# Editing a nanobody against UPF0435 protein EBB45_07845

Our target was EBB45_07845, a UPF0435 protein from Bacillaceae, or possibly one domain of it. The site was largely helical, with hydrophobic side chains lying among charged ones. All structures and binding outcomes here were predictions from modelled complexes, not measurements.

The target sequence: MDLSKPSQENVVYIIEQMKEKLRMVNVDAMRSEHFTEEHYEDLLYLYEMVMKRDTFSPSEMQAIVTELGAFRK

The starting nanobody: QVQLVESGGGLVQAGGSLRLSCTASGRTSSISLVAWFRQAPGKERDRVSAILVNLGLTWYHDSVKGRFTISRDNAKNTVYLQMNSLKPEDTAVYYCAANSPGSGWGEKDFQYWGQGTQVTVSS

Computed backbone of the complex, before any changes:
Amino acid sequence: MDLSKPSQENVVYIIEQMKEKLRMVNVDAMRSEHFTEEHYEDLLYLYEMVMKRDTFSPSEMQAIVTELGAFRK
Amino acid sequence: QVQLVESGGGLVQAGGSLRLSCTASGRTSSISLVAWFRQAPGKERDRVSAILVNLGLTWYHDSVKGRFTISRDNAKNTVYLQMNSLKPEDTAVYYCAANSPGSGWGEKDFQYWGQGTQVTVSS
């Protein structure tokens, strides 16, 4: 997957990977339909940060969701 | 409000090292993301590195990966940029910038900016 190129397919991929990593299956804030290419660079930065770590506490997960909220359509 | 002060810039020979500091004062508990930007004369300002200060998660531009390290000391409200193996191409004014939770991560979204510190790398 070449994430250097913005696309809606890549947006969905990024969101789904973060959902799996953070174990947030049924969280409204993480539904891929809320995101578009508009904030792609920021989504990619957050994705890269999140994927560097194996586990997150509940408070850390909430902090990530808060940042993600700024990228919604 | 939050005030940011950069320090640690200067003149250094290629291959050398510098450590930049960005110290925040004021309502610093409202800060979630700190980033270093740089701007060479006649060029656009580029994001060099960033850190989510409460989580310790970091990001680096490809041009500085392996040479620069961003870190934090939350007790001192300070973010550092350790710059190793410096090249003349790293010559620029370096700015730290900070943002509150959920405010966005684009250059235009950053609410607080320092005045900049000059880094000059001679050959």

Numbering ran sequentially along each chain, without an antibody scheme. At the start, the binder's CDR2 lay across the target's M49, while W105 in CDR3 reached from the target's D42 to F71. On the edge, the binder's framework residue R47 formed a salt bridge with the target's D42.

Each round edited the best nanobody so far, which we'll call the reference, and was compared with it.

## Round 1: L to T at position 57

We begin in CDR2, where changing L to T at position 57 was predicted to impair binding. Leucine had rested against the target's M49 and R53. The variant could not be placed reliably, but a shorter, more polar side chain probably covered that methionine less well.

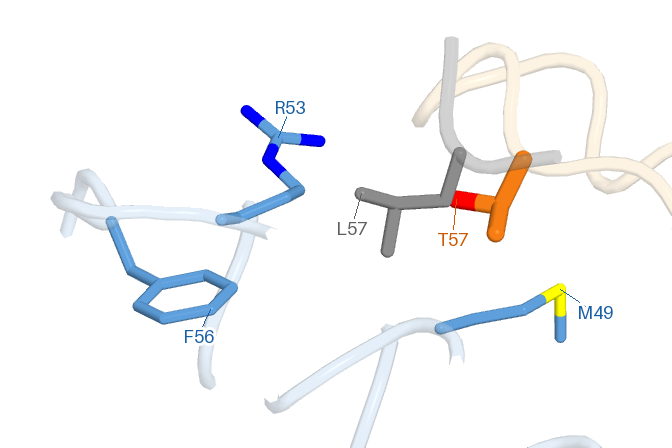
L to T at binder position 57, with the old side chain gray, the new one orange and the target's M49, R53 and F56 blue. The close-ups each come from a single predicted structure, whose polar contacts are dashed; the description keeps to bonds found in a majority of the models.

## Round 2: L to I at position 57 and W to L at position 105

With these two edits together, the modelled interface deteriorated sharply. Both original residues had touched the target's M49, and the tryptophan had also hydrogen-bonded to its E67. No dependable binding geometry emerged, and this round alone could not divide the blame.

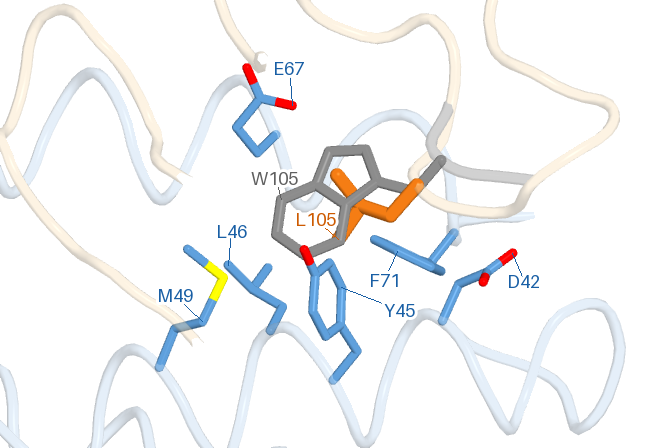
W to L at binder position 105, among the target's Y45, L46, M49, E67 and F71.

## Round 3: P to N at position 101

Replacing P with N at position 101, in CDR3, was predicted to destabilize the complex. Proline had only grazed the target's T66 and E67, and the variant's placement was uncertain, so contacts explained little. Perhaps the rigid ring had helped shape the loop.

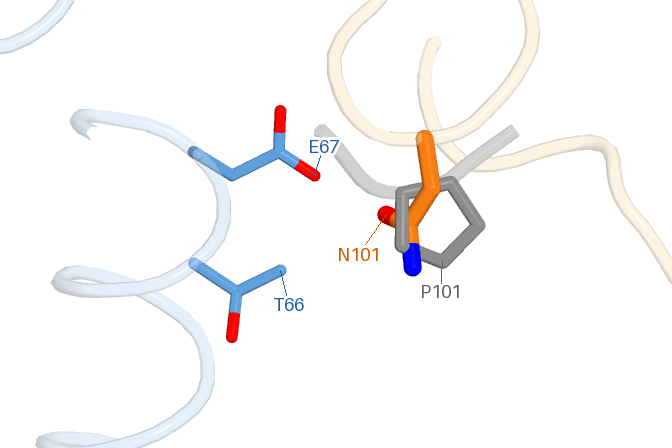
P to N at binder position 101, near the target's T66 and E67.

## Round 4: W to Y at position 105

The nanobody with W to Y at position 105 was expected to be a weaker binder. Tyrosine still met the target's D42, Y45, L46 and F71, kept a hydrogen bond to E67 and added a backbone one to D42. But it lost the target's M49, and the binder's L52 and G102 let go of the target's E67. The smaller ring apparently could not span the whole patch.

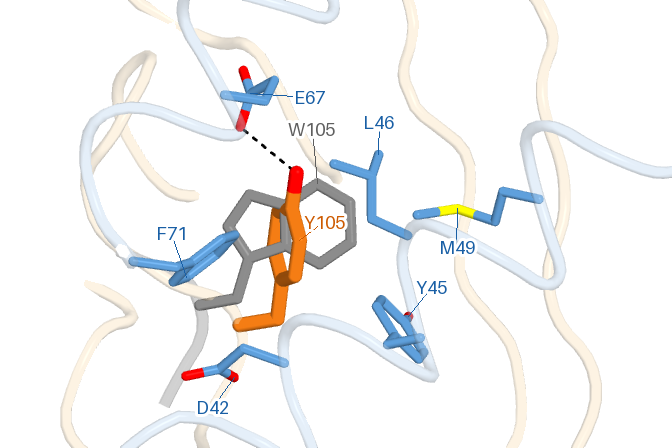
W to Y at binder position 105, with the target's D42, Y45, L46, M49, E67 and F71.

## Round 5: W to L at position 105

On its own, W to L at position 105 was predicted to impair binding. No trustworthy pose was found, though leucine lacks both tryptophan's broad face and its hydrogen-bond donor. The loss was smaller than in round 2, suggesting that isoleucine at binder position 57 had added to the damage there.

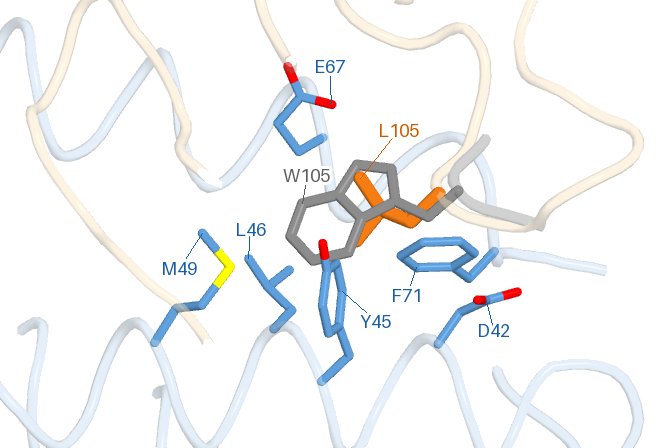
W to L at binder position 105, beside the target's L46, M49, E67 and F71.

## Round 6: L to R at position 55

Back in CDR2, L to R at position 55 was predicted to destabilize the complex severely. Leucine had lain against the target's E60, A63 and I64, with a backbone hydrogen bond to R53. The variant's pose was unresolved. A long, charged side chain may have been a poor match for this partly hydrophobic spot, despite the nearby glutamate.

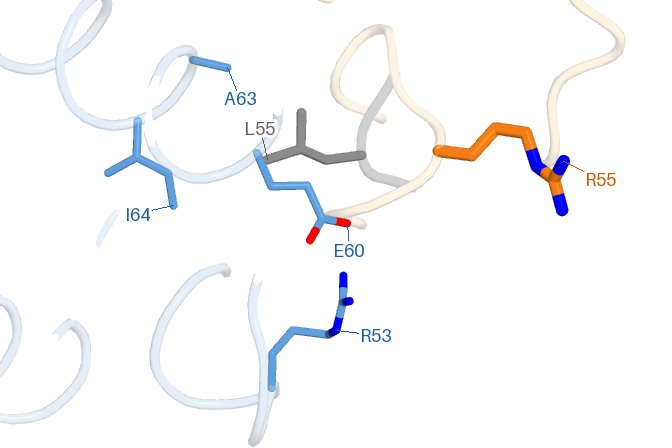
L to R at binder position 55, near the target's R53, E60, A63 and I64.

## Round 7: L to Y at position 55

Changing L to Y at position 55 left predicted binding about the same. Tyrosine touched the target's S59, E60 and A63, giving up I64 and the backbone bond to R53. The binder's L57 picked up the target's I64, while the binder's S32 lost its hydrogen bond to the target's E67. These trades seemed to cancel, and leucine stayed.

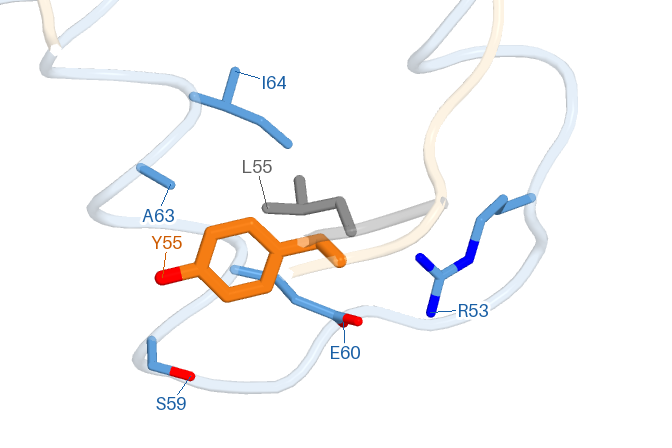
L to Y at binder position 55, with the target's R53, S59, E60, A63 and I64.

## Round 8: G to S at position 102

The modelled interface deteriorated with G to S at position 102. This CDR3 glycine had made a backbone hydrogen bond to the target's E67. With no reliable structure for the serine variant, the cause remained unclear.

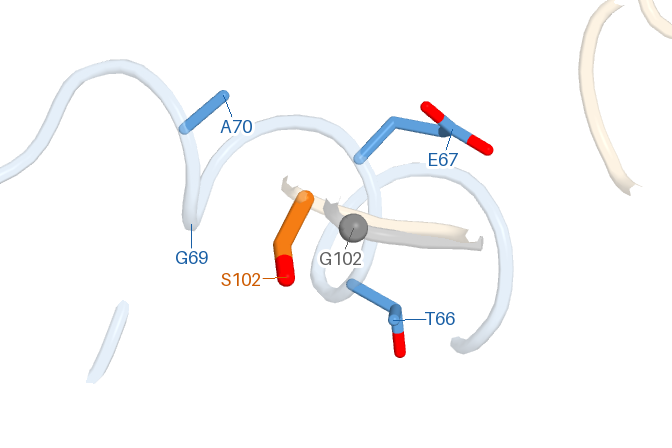
G to S at binder position 102, near the target's T66, E67, G69 and A70.

## Round 9: W to R at position 105

Putting R in place of W at position 105 gave what was expected to be a much weaker binder. Arginine might seem suited to the target's acidic D42 and E67, but tryptophan had also covered L46, M49 and F71 between them. The variant found no convincing pose, plausibly because burying a charge on that hydrophobic floor was costly.

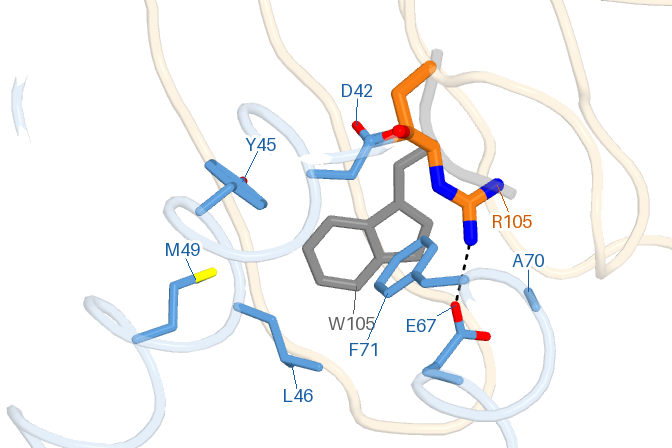
W to R at binder position 105, among the target's D42, L46, M49, E67 and F71.

## Round 10: A to Y at position 50

A to Y at position 50, in CDR2, was predicted to improve binding greatly, and this design became the reference. Alanine had just brushed the target's M49, and tyrosine only brushed its D42 and Y45.

However, the whole pose shifted. The binder's L55 gained the target's M49, while the binder's L57 and T58 backbone engaged the target's Y45. In exchange, binder residues R47, L52 and L57 lost their packing against the target's Y45, M49 and R53, respectively. The benefit probably came from reseating the nanobody more than from the ring's own contacts.

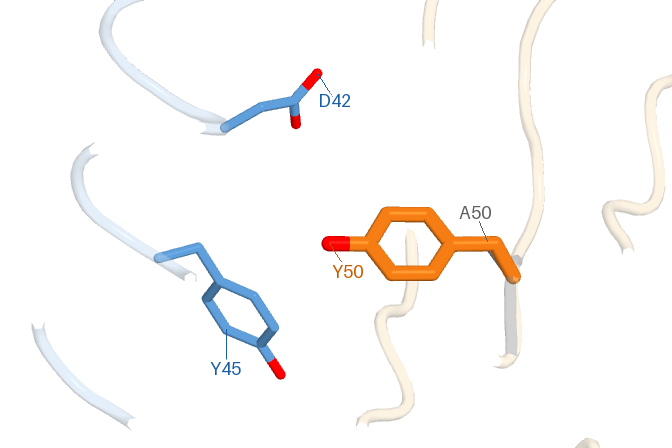
A to Y at binder position 50, with the old binder laid onto the new pose beside the target's D42 and Y45.

## Round 11: L to W at position 52

On this new background, L to W at position 52 made the modelled interface deteriorate badly. The CDR2 leucine had leaned on the target's E67. The variant could not be positioned with confidence, and tryptophan may simply have been too bulky.

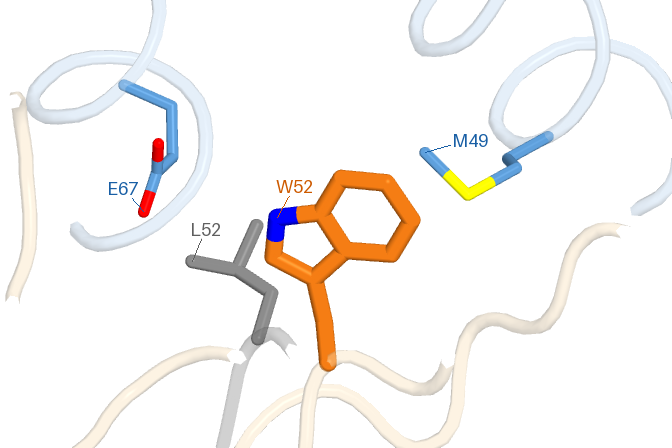
L to W at binder position 52, near the target's M49 and E67.

## Round 12: T to Q at position 58

Predicted stability hardly moved with T to Q at position 58, so the reference stood. Both residues hydrogen-bonded to the target's Y45 through the backbone, which likely left the side chain little to do.

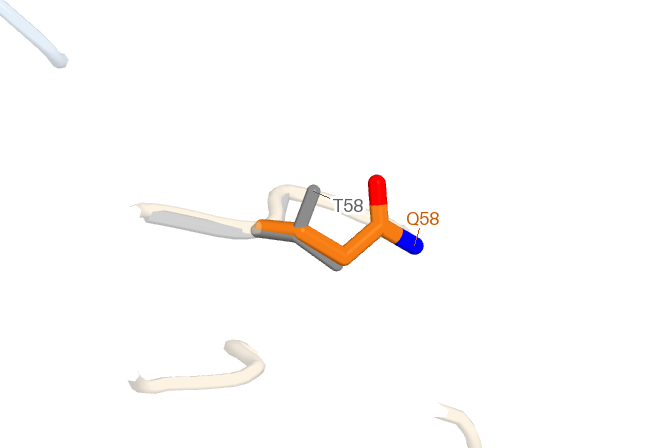
T to Q at binder position 58, with no target residue close enough to be drawn.

## Round 13: Y to R at position 50 and L to Y at position 57

This pair of edits was predicted to impair binding heavily. The new R50 formed a salt bridge with the target's D42, but the binder's R47 lost its own, so one arginine seemed merely to displace another. The new Y57 kept the target's Y45 and M49 but lost L46. Either edit could have contributed.

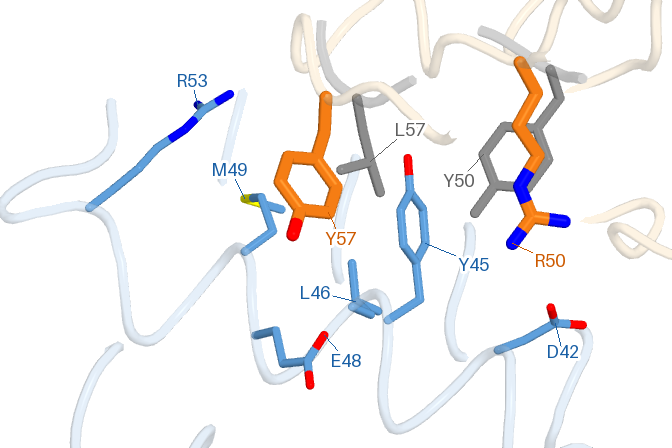
Y to R at binder position 50 and L to Y at 57, with the target's D42, Y45, L46 and M49.

## Round 14: T to S at position 58

With T to S at position 58, the nanobody was expected to bind about as well as the reference, which was retained. The backbone bond to the target's Y45 survived, again suggesting that this side chain mattered little.

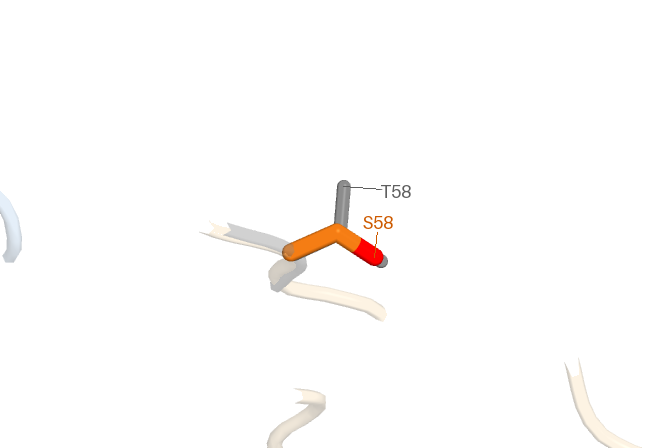
T to S at binder position 58, with no target residue near enough to appear.

## Round 15: G to P at position 102

The modelled interface was about as good after G to P at position 102, and glycine stayed. Proline, which has no backbone NH, lost the bond to the target's E67 and only skimmed G69 and A70. The binder's W105 and L55 also shed contacts, but its P101 settled against the target's T66 and E67, perhaps compensating. So glycine was not essential, and serine's result remained unexplained.

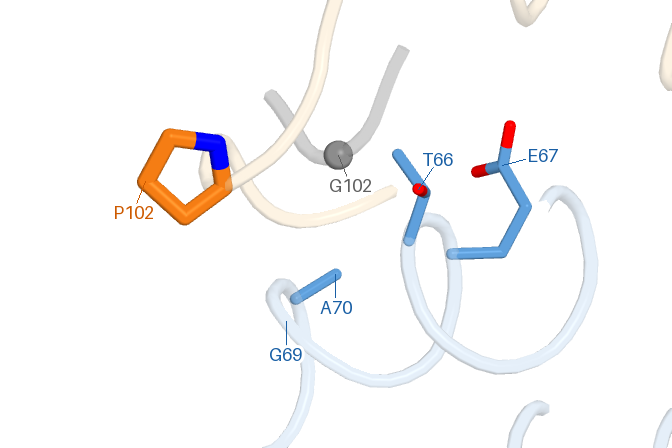
G to P at binder position 102, beside the target's T66, E67, G69 and A70.

## Round 16: L to Y at position 57

Made alone, L to Y at position 57 was predicted to destabilize the complex. Tyrosine held the target's L46 and M49 but lost Y45. Although the binder's P101 gained the target's T66, binder residues L55 and G102 lost their backbone bonds to the target's R53 and E67. The ring may have pushed its neighbours out of place. Round 13's larger loss suggested that arginine at binder position 50 had carried its own cost.

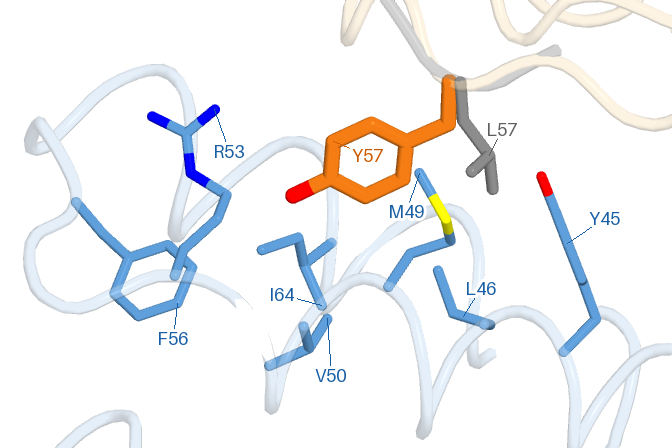
L to Y at binder position 57, among the target's Y45, L46, M49 and R53.

## Round 17: G to E at position 104

G to E at position 104, in CDR3, yielded a far weaker predicted binder. Glycine had made only glancing contact with the target's A70. The variant's pose was unreliable, but a negative charge probably suited neither that nonpolar residue nor the acidic surface around it.

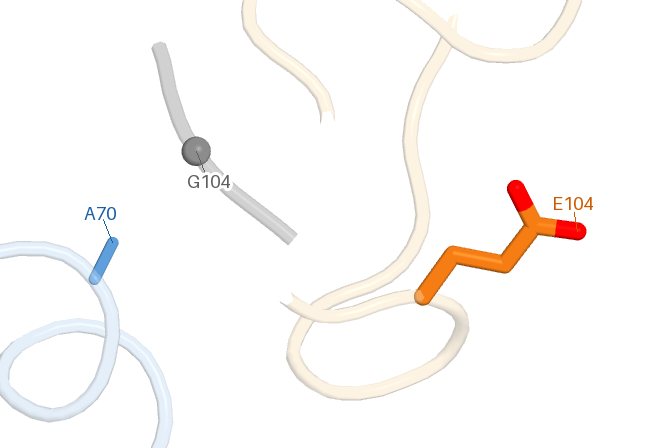
G to E at binder position 104, with the variant laid onto the earlier design's pose near the target's A70.

## Round 18: G to K at position 106

The modelled interface improved with G to K at position 106, giving a new reference that also carried Y50. Glycine had had no consistent partner, whereas lysine formed a salt bridge with the target's D42. The binder's R47 gained a salt bridge to the target's E41, and CDR2 traded some hydrophobic contacts. Positive charge seemed to suit this acidic rim, perhaps helped by the binder's own D109, which had started out close to the target's D42.

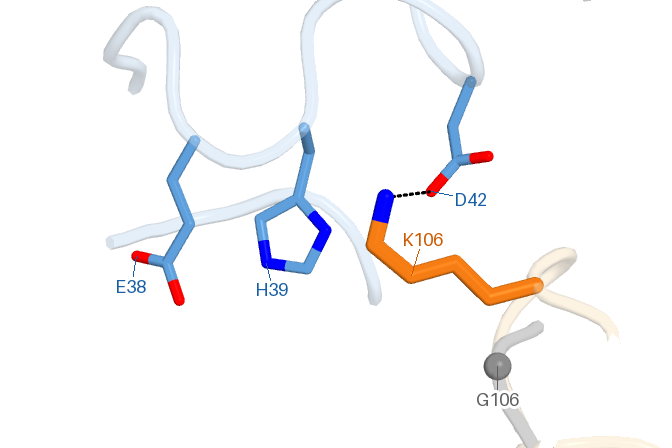
G to K at binder position 106, with the target's E38, H39 and D42.

## Round 19: L to T at position 55 and G to L at position 104

Together, these edits were predicted to stabilize the complex, and both were kept. T55 retained the target's E60 and the backbone bond to R53 but released I64. L104 reached beyond the target's A70 to H39 and F71, hydrophobic coverage that glycine could not supply.

Elsewhere, the binder's Y50 and L57 gained the target's Y45 and F56, respectively, while the binder's R47 lost its bridge to the target's E41 and its G102 lost the bond to the target's E67. Neither edit was tried alone, so the credit belonged to the pair.

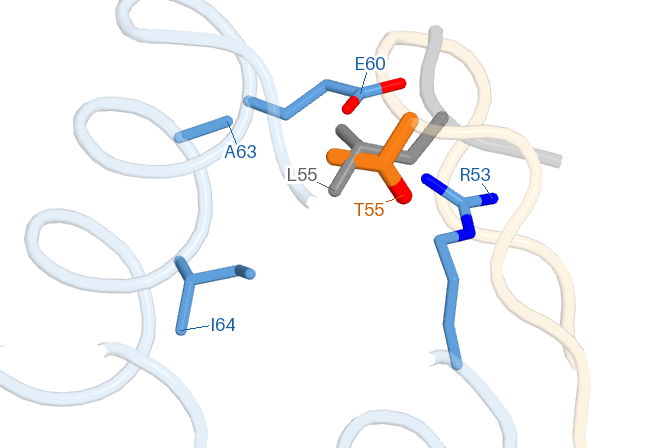
L to T at binder position 55, with the target's R53, E60, A63 and I64.

## The four edits carried forward

The best design combined A to Y at position 50, L to T at 55, G to L at 104 and G to K at 106. It had a confidently modelled interface and was expected to be a much stronger binder than the starting nanobody.

Its sequence: QVQLVESGGGLVQAGGSLRLSCTASGRTSSISLVAWFRQAPGKERDRVSYILVNTGLTWYHDSVKGRFTISRDNAKNTVYLQMNSLKPEDTAVYYCAANSPGSLWKEKDFQYWGQGTQVTVSS

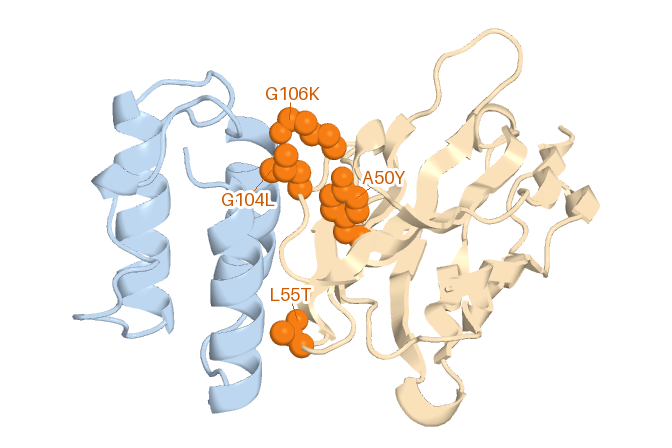
The whole final complex, with the target pale blue, the binder pale orange and the side chains that differ from the start as orange spheres.

## What this target wants from a binder

The predictions favored covering the target's Y45, L46, M49 and F71 with well-fitted hydrophobic side chains. On the binder, that meant tryptophan at 105, which also hydrogen-bonded to the target's E67, and leucines at 52 and 57. The binder's W59, never edited, covered the target's Y45 and M49 and bonded to E48. Tyrosine at binder position 50 was favored, apparently for the pose it set.

Around that core, the models favored lysine at binder position 106, facing the target's D42 and H39, and the combination of leucine at 104 with threonine at 55. Binder position 58 worked through its backbone and tolerated both substitutions.

The predictions argued against arginine at binder positions 55 and 105, and probably 50, and against glutamate at 104, tryptophan at 52, asparagine at 101 and serine at 102. Both a smaller and a larger side chain at 57 fared worse. Overall, they favored a close hydrophobic fit in the middle, with positive charge kept to the acidic rim.